Shaping a small binder for an acyl carrier protein

How does a small protein grip a surface that mixes oily side chains with acidic ones? Covering hydrocarbon pays, but a charged group buried without a partner loses its water and gets nothing back. That is the problem posed by this site on an acyl carrier protein from Rhodospirillales. All structures and effects on binding here are computed, not measured.

The target sequence: MVQKTKAAETPELSQEDIQKIKKIIIERVWVDENEIIPEASLKDDLDFDSLDFIELIMVLEKDFRIHIDNEEMEDIQTVADLYEAVSIRLAQK

The starting binder, 83 residues long: SEEEDFLRLLIQRALDIDDPELLAALAEKIIDYYRYRRKHGDDDDEDDEEYDEDEEDIVELMDEEIRELFERLIDKIEEMLKR

Modelled complex:
Amino acid sequence: MVQKTKAAETPELSQEDIQKIKKIIIERVWVDENEIIPEASLKDDLDFDSLDFIELIMVLEKDFRIHIDNEEMEDIQTVADLYEAVSIRLAQK
Amino acid sequence: SEEEDFLRLLIQRALDIDDPELLAALAEKIIDYYRYRRKHGDDDDEDDEEYDEDEEDIVELMDEEIRELFERLIDKIEEMLKR
């Protein structure tokens, strides 16, 4: 059972990038910044509906100049998942 | 416009996702966008002559590319609801 792999070595987002993502989330849903924790579910804890989620992804793609495929979007359920997806795509640029 | 460019991409992306709640919410958003644009995009002279605000009148305000995408969206919603 090897669980500590590539995810632990993924480059971390800067604090500036994290705050930028949090600001975009707050602009789309009515939550406090302290609710935007890595374990929070975008849908269940932060009240994103499907349209909110896709719009969030597209705004992030534009602001960070990255692309997140529809298949990858299915793997994004929590704030931590979102940070990881953005971080991986930024590292590939 | 940037908003129309964003809408175009959003419709195209949503059409690849089989989620009727998403598609319905997007259709409503598009109609609301053009309804708002008609009321606030003119020189404010002739708003009173257009009392009819049903969805068919709003569709005529869309450019050709967005209208085609919107029609595909509606068709897909109808197919999904027949199940």

In the starting model, the binder's first helix lays Phe6 and Leu10 against the target's Glu55 and Met58, while its Arg13 reaches the target's Glu61, Ile68 and Asn70. From the binder's second helix, Leu22, Leu26 and Lys29 gather around the target's Leu51. Every mutation is in the binder, and each trial is compared with the parent sequence, meaning the best design so far.

Could L9F/R13V/L22P weaken the interaction with the target? Yes, it likely weakens it greatly. No reliable complex is predicted. Valine cannot replace Arg13's salt bridge to the target's Glu61, and proline may distort the helix where Leu22 covers the target's Ser50, Leu51 and Ile54. Either could explain the loss, while Leu9 only grazes the target.

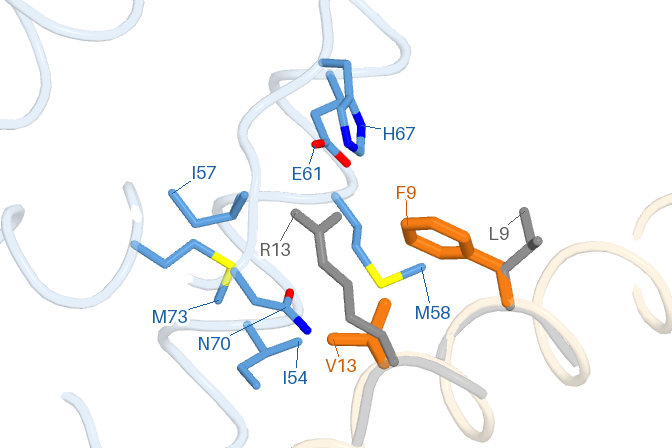
R13V and L9F laid onto the earlier pose near the target's Met58, Glu61 and Asn70, with old side chains gray, new ones orange and target residues blue. These views use one predicted model apiece and draw its polar contacts as dashes; some don't hold up in repeat predictions, and the text doesn't count them.

Weaker or stronger: the binder with F6D/D19E/L22F/A25I? Much weaker, by prediction, with no dependable pose. Phe6 rests on the target's Glu55 and Met58, so aspartate would trade that packing for a negative charge beside an acid. The other three mutations enlarge side chains near the target's Ser50 and Leu51 and may crowd them.

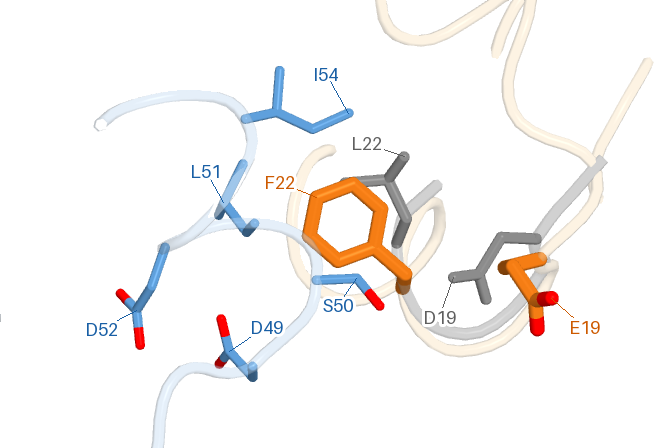
L22F and D19E laid onto the earlier pose beside the target's Ser50, Leu51 and Ile54.

What does F6W/L9A do to affinity for the target? It is predicted to raise it. Trp6 keeps the packing on the target's Met58, extends to Val59 and hydrogen-bonds to Glu55, as an indole with its ring NH can. Ala9 brushes Met58 much as leucine did, and the binder's Leu10 loses touch with the target's Ile54. Tryptophan seems the likelier source of the gain, and both mutations enter the parent sequence.

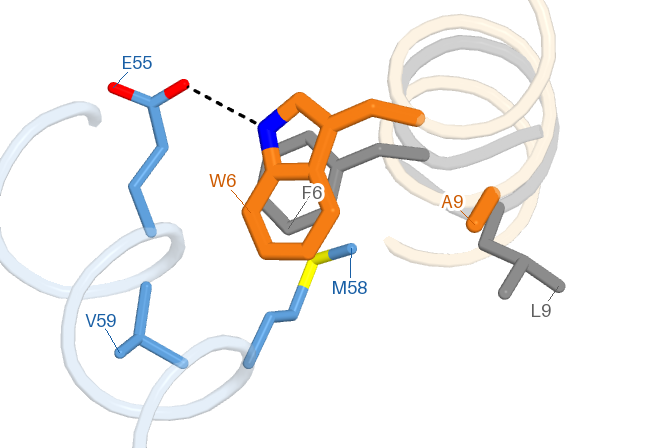
F6W and L9A beside the target's Glu55, Met58 and Val59.

Could L22D/L26M loosen the binder's hold? Yes, the prediction is a far weaker hold, with no credible placement. Both leucines lie against the target's Leu51. Aspartate at 22 would press a charge onto the oily Leu51 and Ile54, probably a costlier change than methionine at 26.

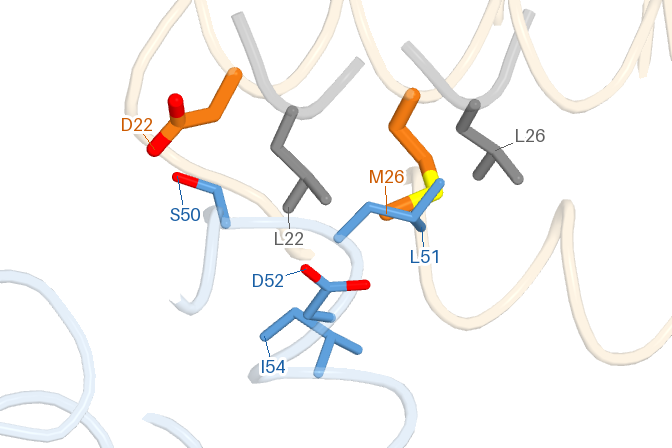
L22D and L26M laid onto the earlier pose near the target's Ser50, Leu51 and Ile54.

Weaker or stronger with D19I/A25S/K29T? Neither, as modelled, so the parent sequence stays. Ile19 gives up the hydrogen bond to the target's Ser50. Thr29 loses the salt bridge to Glu55 and most of its contact with Leu51, though Ser25 still packs there. The binder's Trp6 also drops its hydrogen bond. These polar links appear dispensable in this setting.

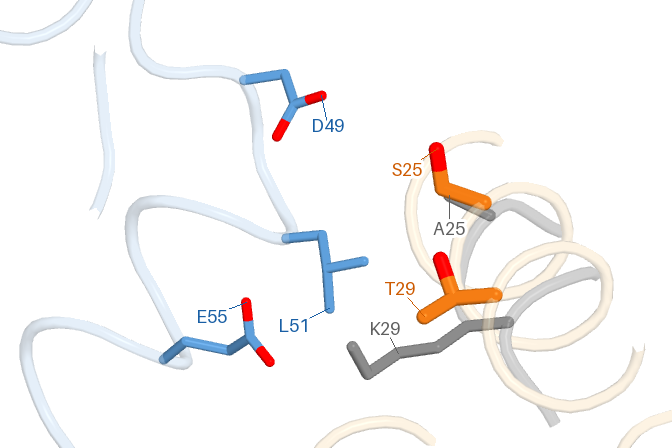
K29T and A25S near the target's Asp49, Leu51 and Glu55.

How does affinity respond to R13N/D19H/L26V/K29Q? It is expected to fall sharply, and the model cannot settle on a complex. Positions 19 and 29 have just tolerated other substitutions, so suspicion falls on 13 and 26. Asparagine lacks the length and charge to pair with the target's Glu61, and valine offers less cover for its Leu51.

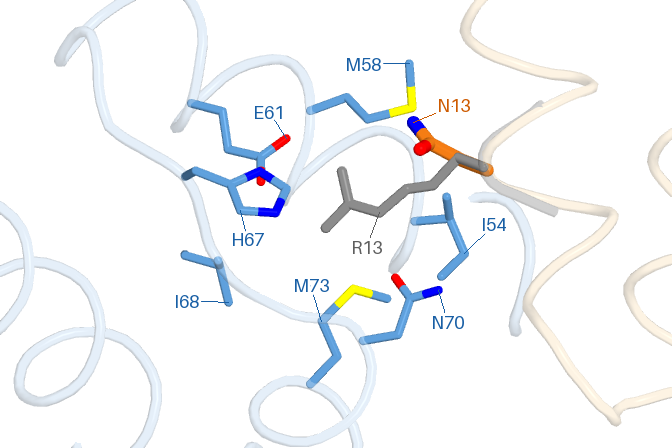
R13N laid onto the earlier pose among the target's Met58, Glu61, Ile68 and Asn70.

Might A9I/L22Y/A25V weaken the interaction? Yes, and severely, according to a prediction that yields no trustworthy pose. All three add bulk, at 9 near the target's Met58 and at 22 and 25 against its Leu51. Tyrosine may not fit the space Leu22 fills, though the three effects cannot be separated.

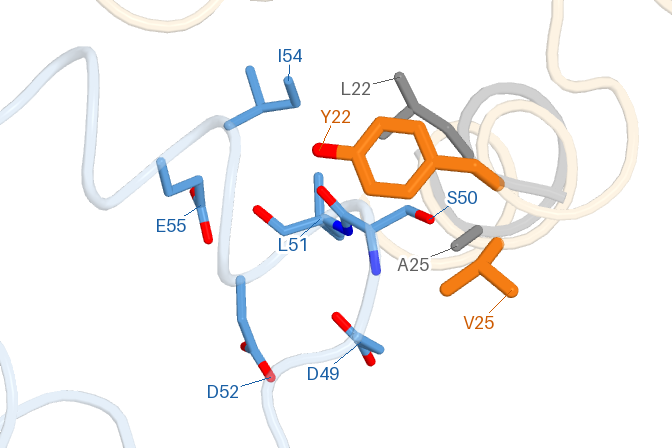
L22Y and A25V laid onto the earlier pose near the target's Ser50, Leu51 and Ile54.

Weaker or stronger: the binder carrying R13K/D19Q? Much weaker in the computation, with its placement uncertain. Lysine keeps the charge, but arginine's flat guanidinium can serve several partners, here the target's Glu61, Asn70 and Ile68 backbone. Since Asp19's bond to the target's Ser50 was spared earlier at no evident cost, losing that network is the likelier cause.

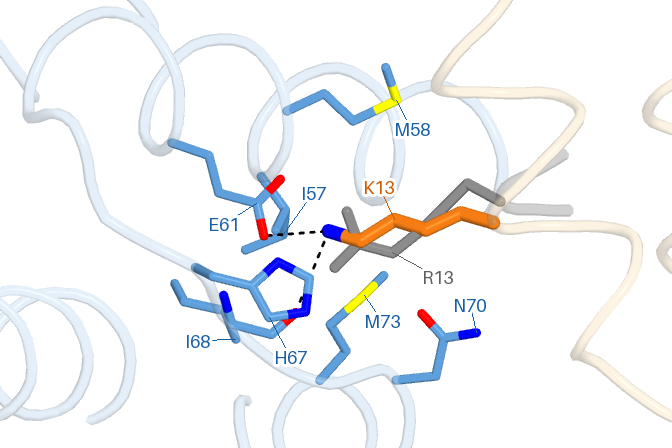
R13K near the target's Glu61, Ile68 and Asn70.

What does D16S/E21D/A25K/I66S do to affinity? It raises it, the model predicts. Asp16 hardly meets the target's Asn70, whereas Ser16 makes both backbone and side-chain hydrogen bonds to it. Asp21 gains a bond to the target's Ser50, and Lys25 packs on Leu51 and Asp49, bringing positive charge near an acid. The binder's Ile17 picks up the target's Met73, while Ser66 makes no lasting contact. The credit cannot be divided, and all four join the parent sequence.

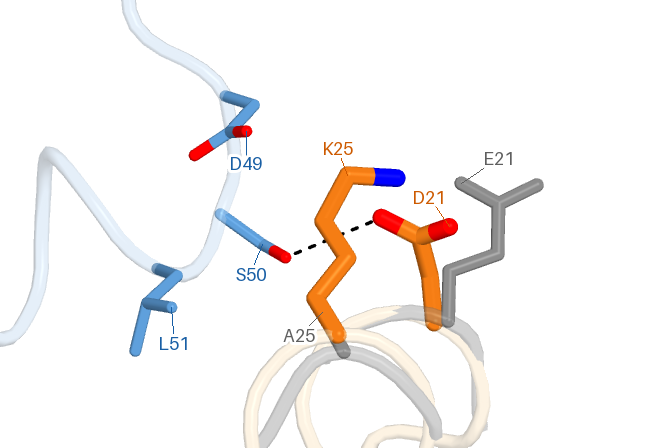
A25K and E21D beside the target's Asp49, Ser50 and Leu51.

Could S16R/D21I weaken the interaction? Yes, it likely weakens it a great deal, leaving no convincing complex. The pair removes the small polar side chains that bond to the target's Asn70 and Ser50. Arginine may be too long for the first job, and isoleucine has no polar group for the second.

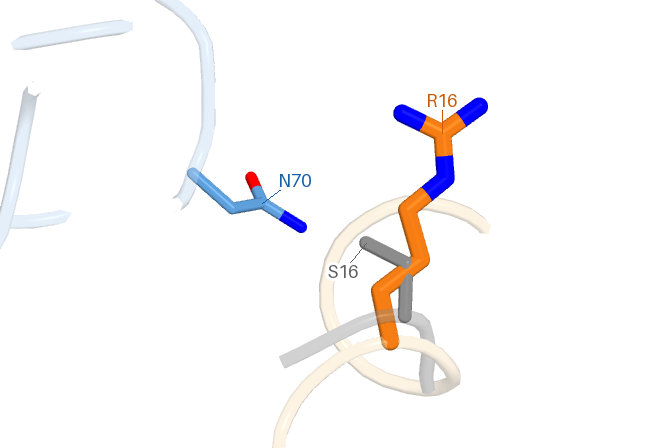
S16R laid onto the earlier pose beside the target's Asn70.

Stronger or weaker with L10V/R13S/K25I/K29I? Far weaker, by prediction, and without a secure pose. Valine shortens the side chain resting on the target's Leu51, Glu55 and Met58, and serine abandons the arginine network. Three positive charges also vanish opposite an acidic surface, so several causes are plausible.

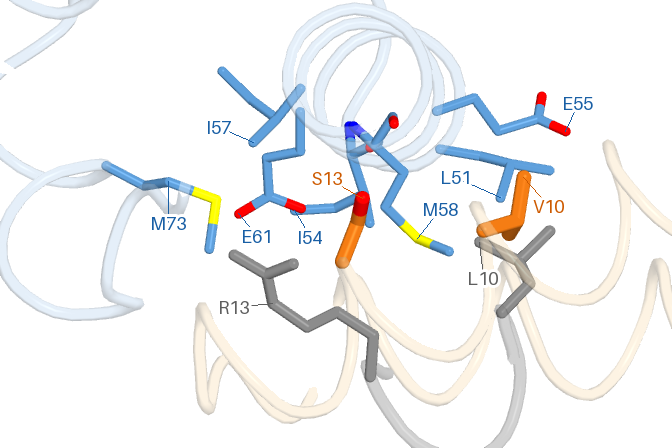
R13S and L10V laid onto the earlier pose near the target's Glu55, Met58 and Glu61.

And what does L23M/D75A do to affinity? It is expected to leave it about where it is. Neither position holds a steady contact with the target before or after. The binder's Leu10 slips off the target's Leu51 without apparent cost, and the parent sequence is kept.

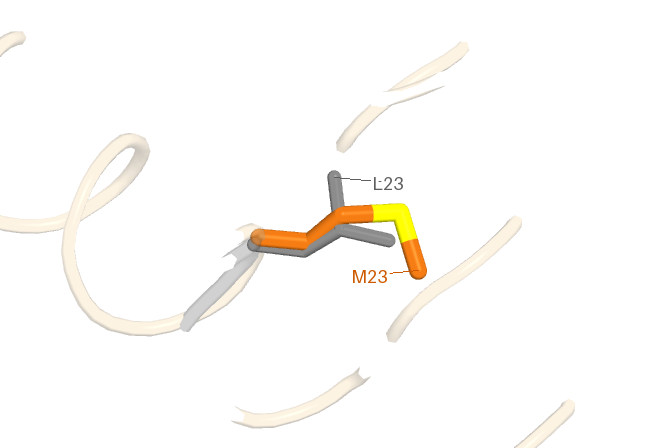
L23M, with no target residue close enough to be drawn.

Could L10N/L22M/K25E undermine binding? Yes, a steep drop is predicted, with no reliable docking. Asparagine puts a polar amide where Leu10 covers the target's Met58, and glutamate puts a negative charge near its Asp49. Methionine remains oily but lacks the branched shape that Leu22 sets against Leu51 and Ile54.

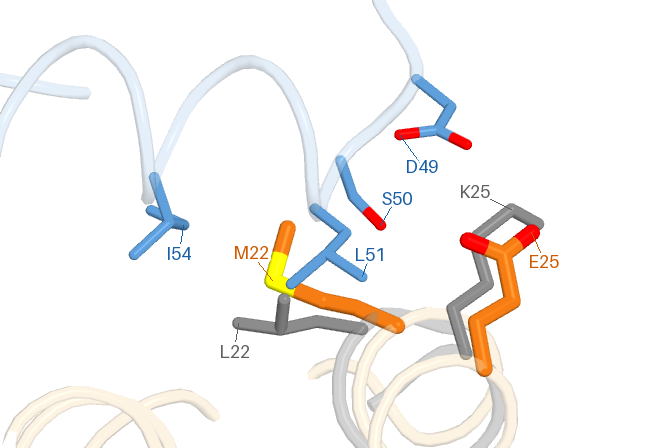
L22M and K25E laid onto the earlier pose near the target's Asp49, Leu51 and Ile54.

Weaker or stronger: the binder with S16L/L22Q? Weaker, as modelled, though it still docks. Leu16 touches the target's Asn70 without the hydrogen bonds. Gln22 bonds to the backbone of the target's Ser50 and Leu51 but stops packing on Leu51 and Ile54. Elsewhere, the binder's Trp6 and Asp21 lose their hydrogen bonds, while its Lys25 gains a salt bridge to Asp49. The new polar contacts apparently do not repay what is lost.

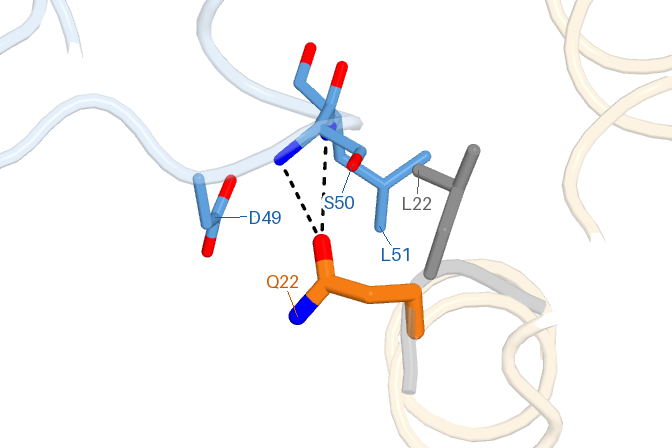
L22Q near the target's Asp49, Ser50 and Leu51, with the old binder laid onto the new pose.

What does W6F/Y33F/R38G/H40G do to affinity? It reduces it, in the prediction. Phe6 packs on the target's Glu55, Met58 and Val59 but has a smaller ring and cannot donate the hydrogen bond. That fits a preference for tryptophan. The other three positions make no steady target contact, yet two glycines could loosen the binder's second helix and share the blame.

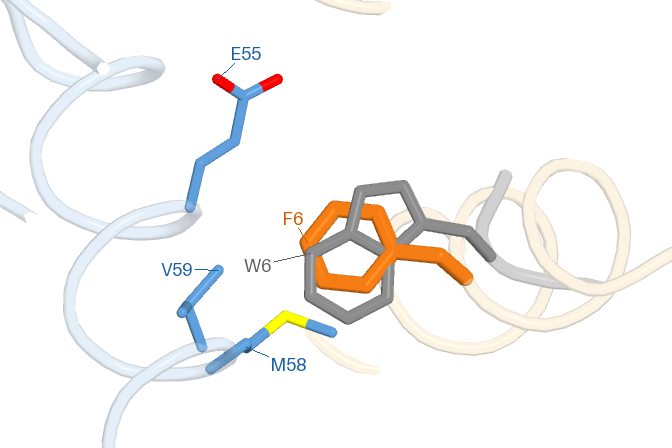
W6F beside the target's Glu55, Met58 and Val59.

Might A9I/D21E/L22F weaken the interaction? Yes, probably by a wide margin, as no firm pose emerges. Phenylalanine again puts a rigid ring where Leu22 fits against the target's Leu51 and Ile54. Glutamate at 21 made no steady contact earlier, so the bond to the target's Ser50 may go too, and Ile9 adds bulk near its Met58.

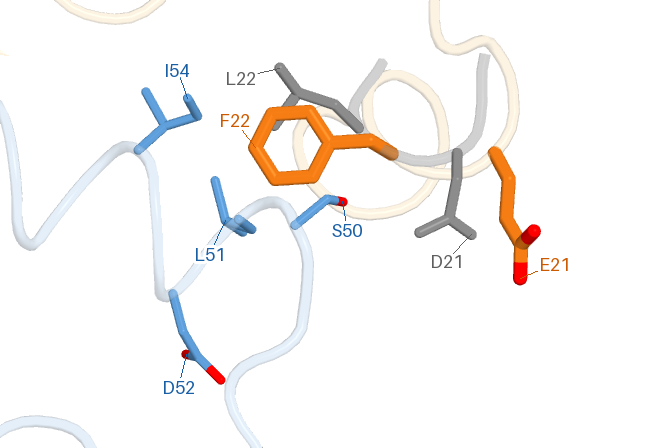
L22F and D21E laid onto the earlier pose near the target's Ser50, Leu51 and Ile54.

Weaker or stronger with P20L/E49G/E71K? Stronger, the model predicts. None of these binder positions steadily touches the target, and the binder's Ile17 actually loses the target's Met73, so the contacts do not explain the gain. A less negative binder may suit this acidic protein, but that is conjecture. All three pass into the parent sequence.

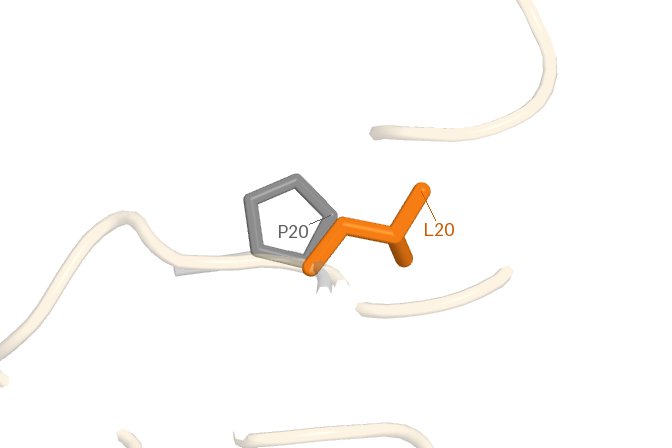
P20L, with no target residue close enough to be drawn.

How does affinity fare with L10K/L22M/L26Q? It is predicted to fall a long way, with no well-defined complex. Three leucines that cover the target's Met58, Ile54 and Leu51 change together. Lysine and glutamine would bring charged or polar ends to those oily side chains, which probably makes covering them costly.

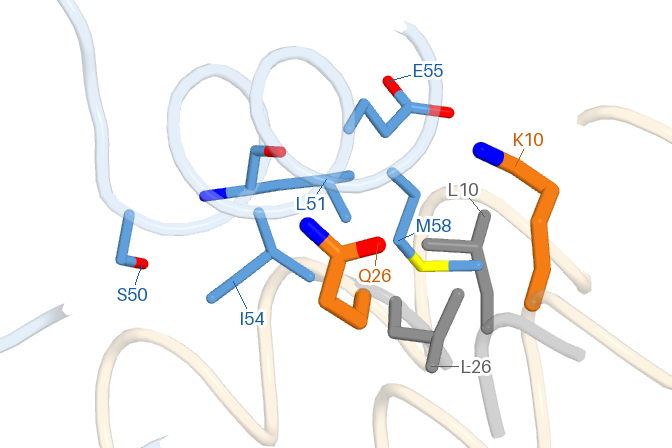
L10K and L26Q laid onto the earlier pose near the target's Leu51, Glu55 and Met58.

Could K25Q/L26N weaken the interaction? Yes, it likely weakens it greatly. Lys25 and Leu26 both pack on the target's Leu51, and Lys25 on its Asp49 as well. Gln25 only skims Asp49 and Ser50, and Asn26 scarcely reaches Leu51. Since small residues at 25 were tolerated earlier, losing Leu26 may be the larger part.

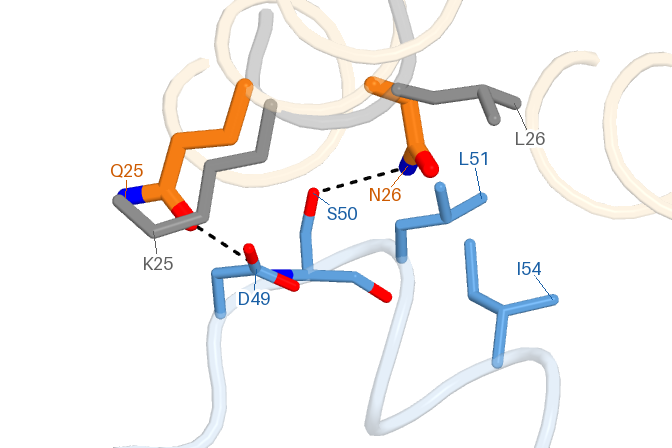
K25Q and L26N near the target's Asp49, Ser50 and Leu51, with the old binder laid onto the new pose.

The best design overall combines F6W/L9A, D16S/E21D/A25K/I66S and P20L/E49G/E71K. It is predicted to bind far better than the starting binder, with a confidently modelled interface.

Its sequence: SEEEDWLRALIQRALSIDDLDLLAKLAEKIIDYYRYRRKHGDDDDEDDGEYDEDEEDIVELMDEESRELFKRLIDKIEEMLKR

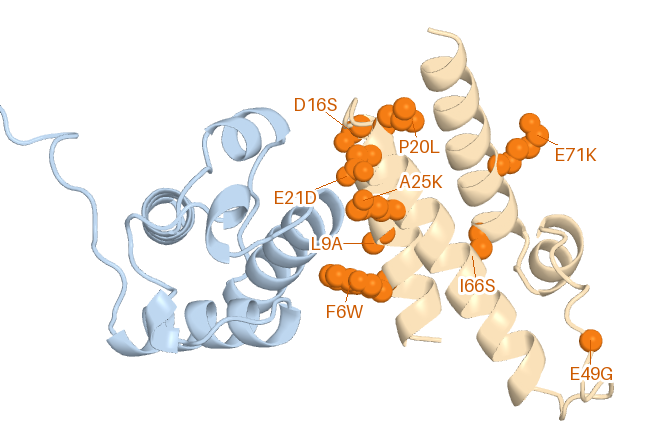
The whole final complex, with the target pale blue, the binder pale orange and side chains that differ from the start as orange spheres.

What does this target want from a binder? The predictions favor leucines at binder positions 10, 22 and 26, covering the target's Leu51, Ile54 and Met58, and arginine at 13, linking its Glu61, Ile68 backbone and Asn70. Every trial that replaces one of these fares worse, although always with other mutations present. Around that core, they favor tryptophan at 6 against the target's Glu55, Met58 and Val59, serine at 16 for its Asn70, aspartate at 21 for its Ser50, and lysine at 25 beside its Asp49 and Leu51. Binder positions 19 and 29 look more forgiving.

The predictions argue against polar or charged replacements for the three leucines, rings at 22, bulky residues at 16, and new acids facing the target's Asp49 or Glu55. Even mild swaps, such as lysine for Arg13 or methionine for Leu22, appear only in poorer designs, which suggests that shape matters here as much as charge or oiliness.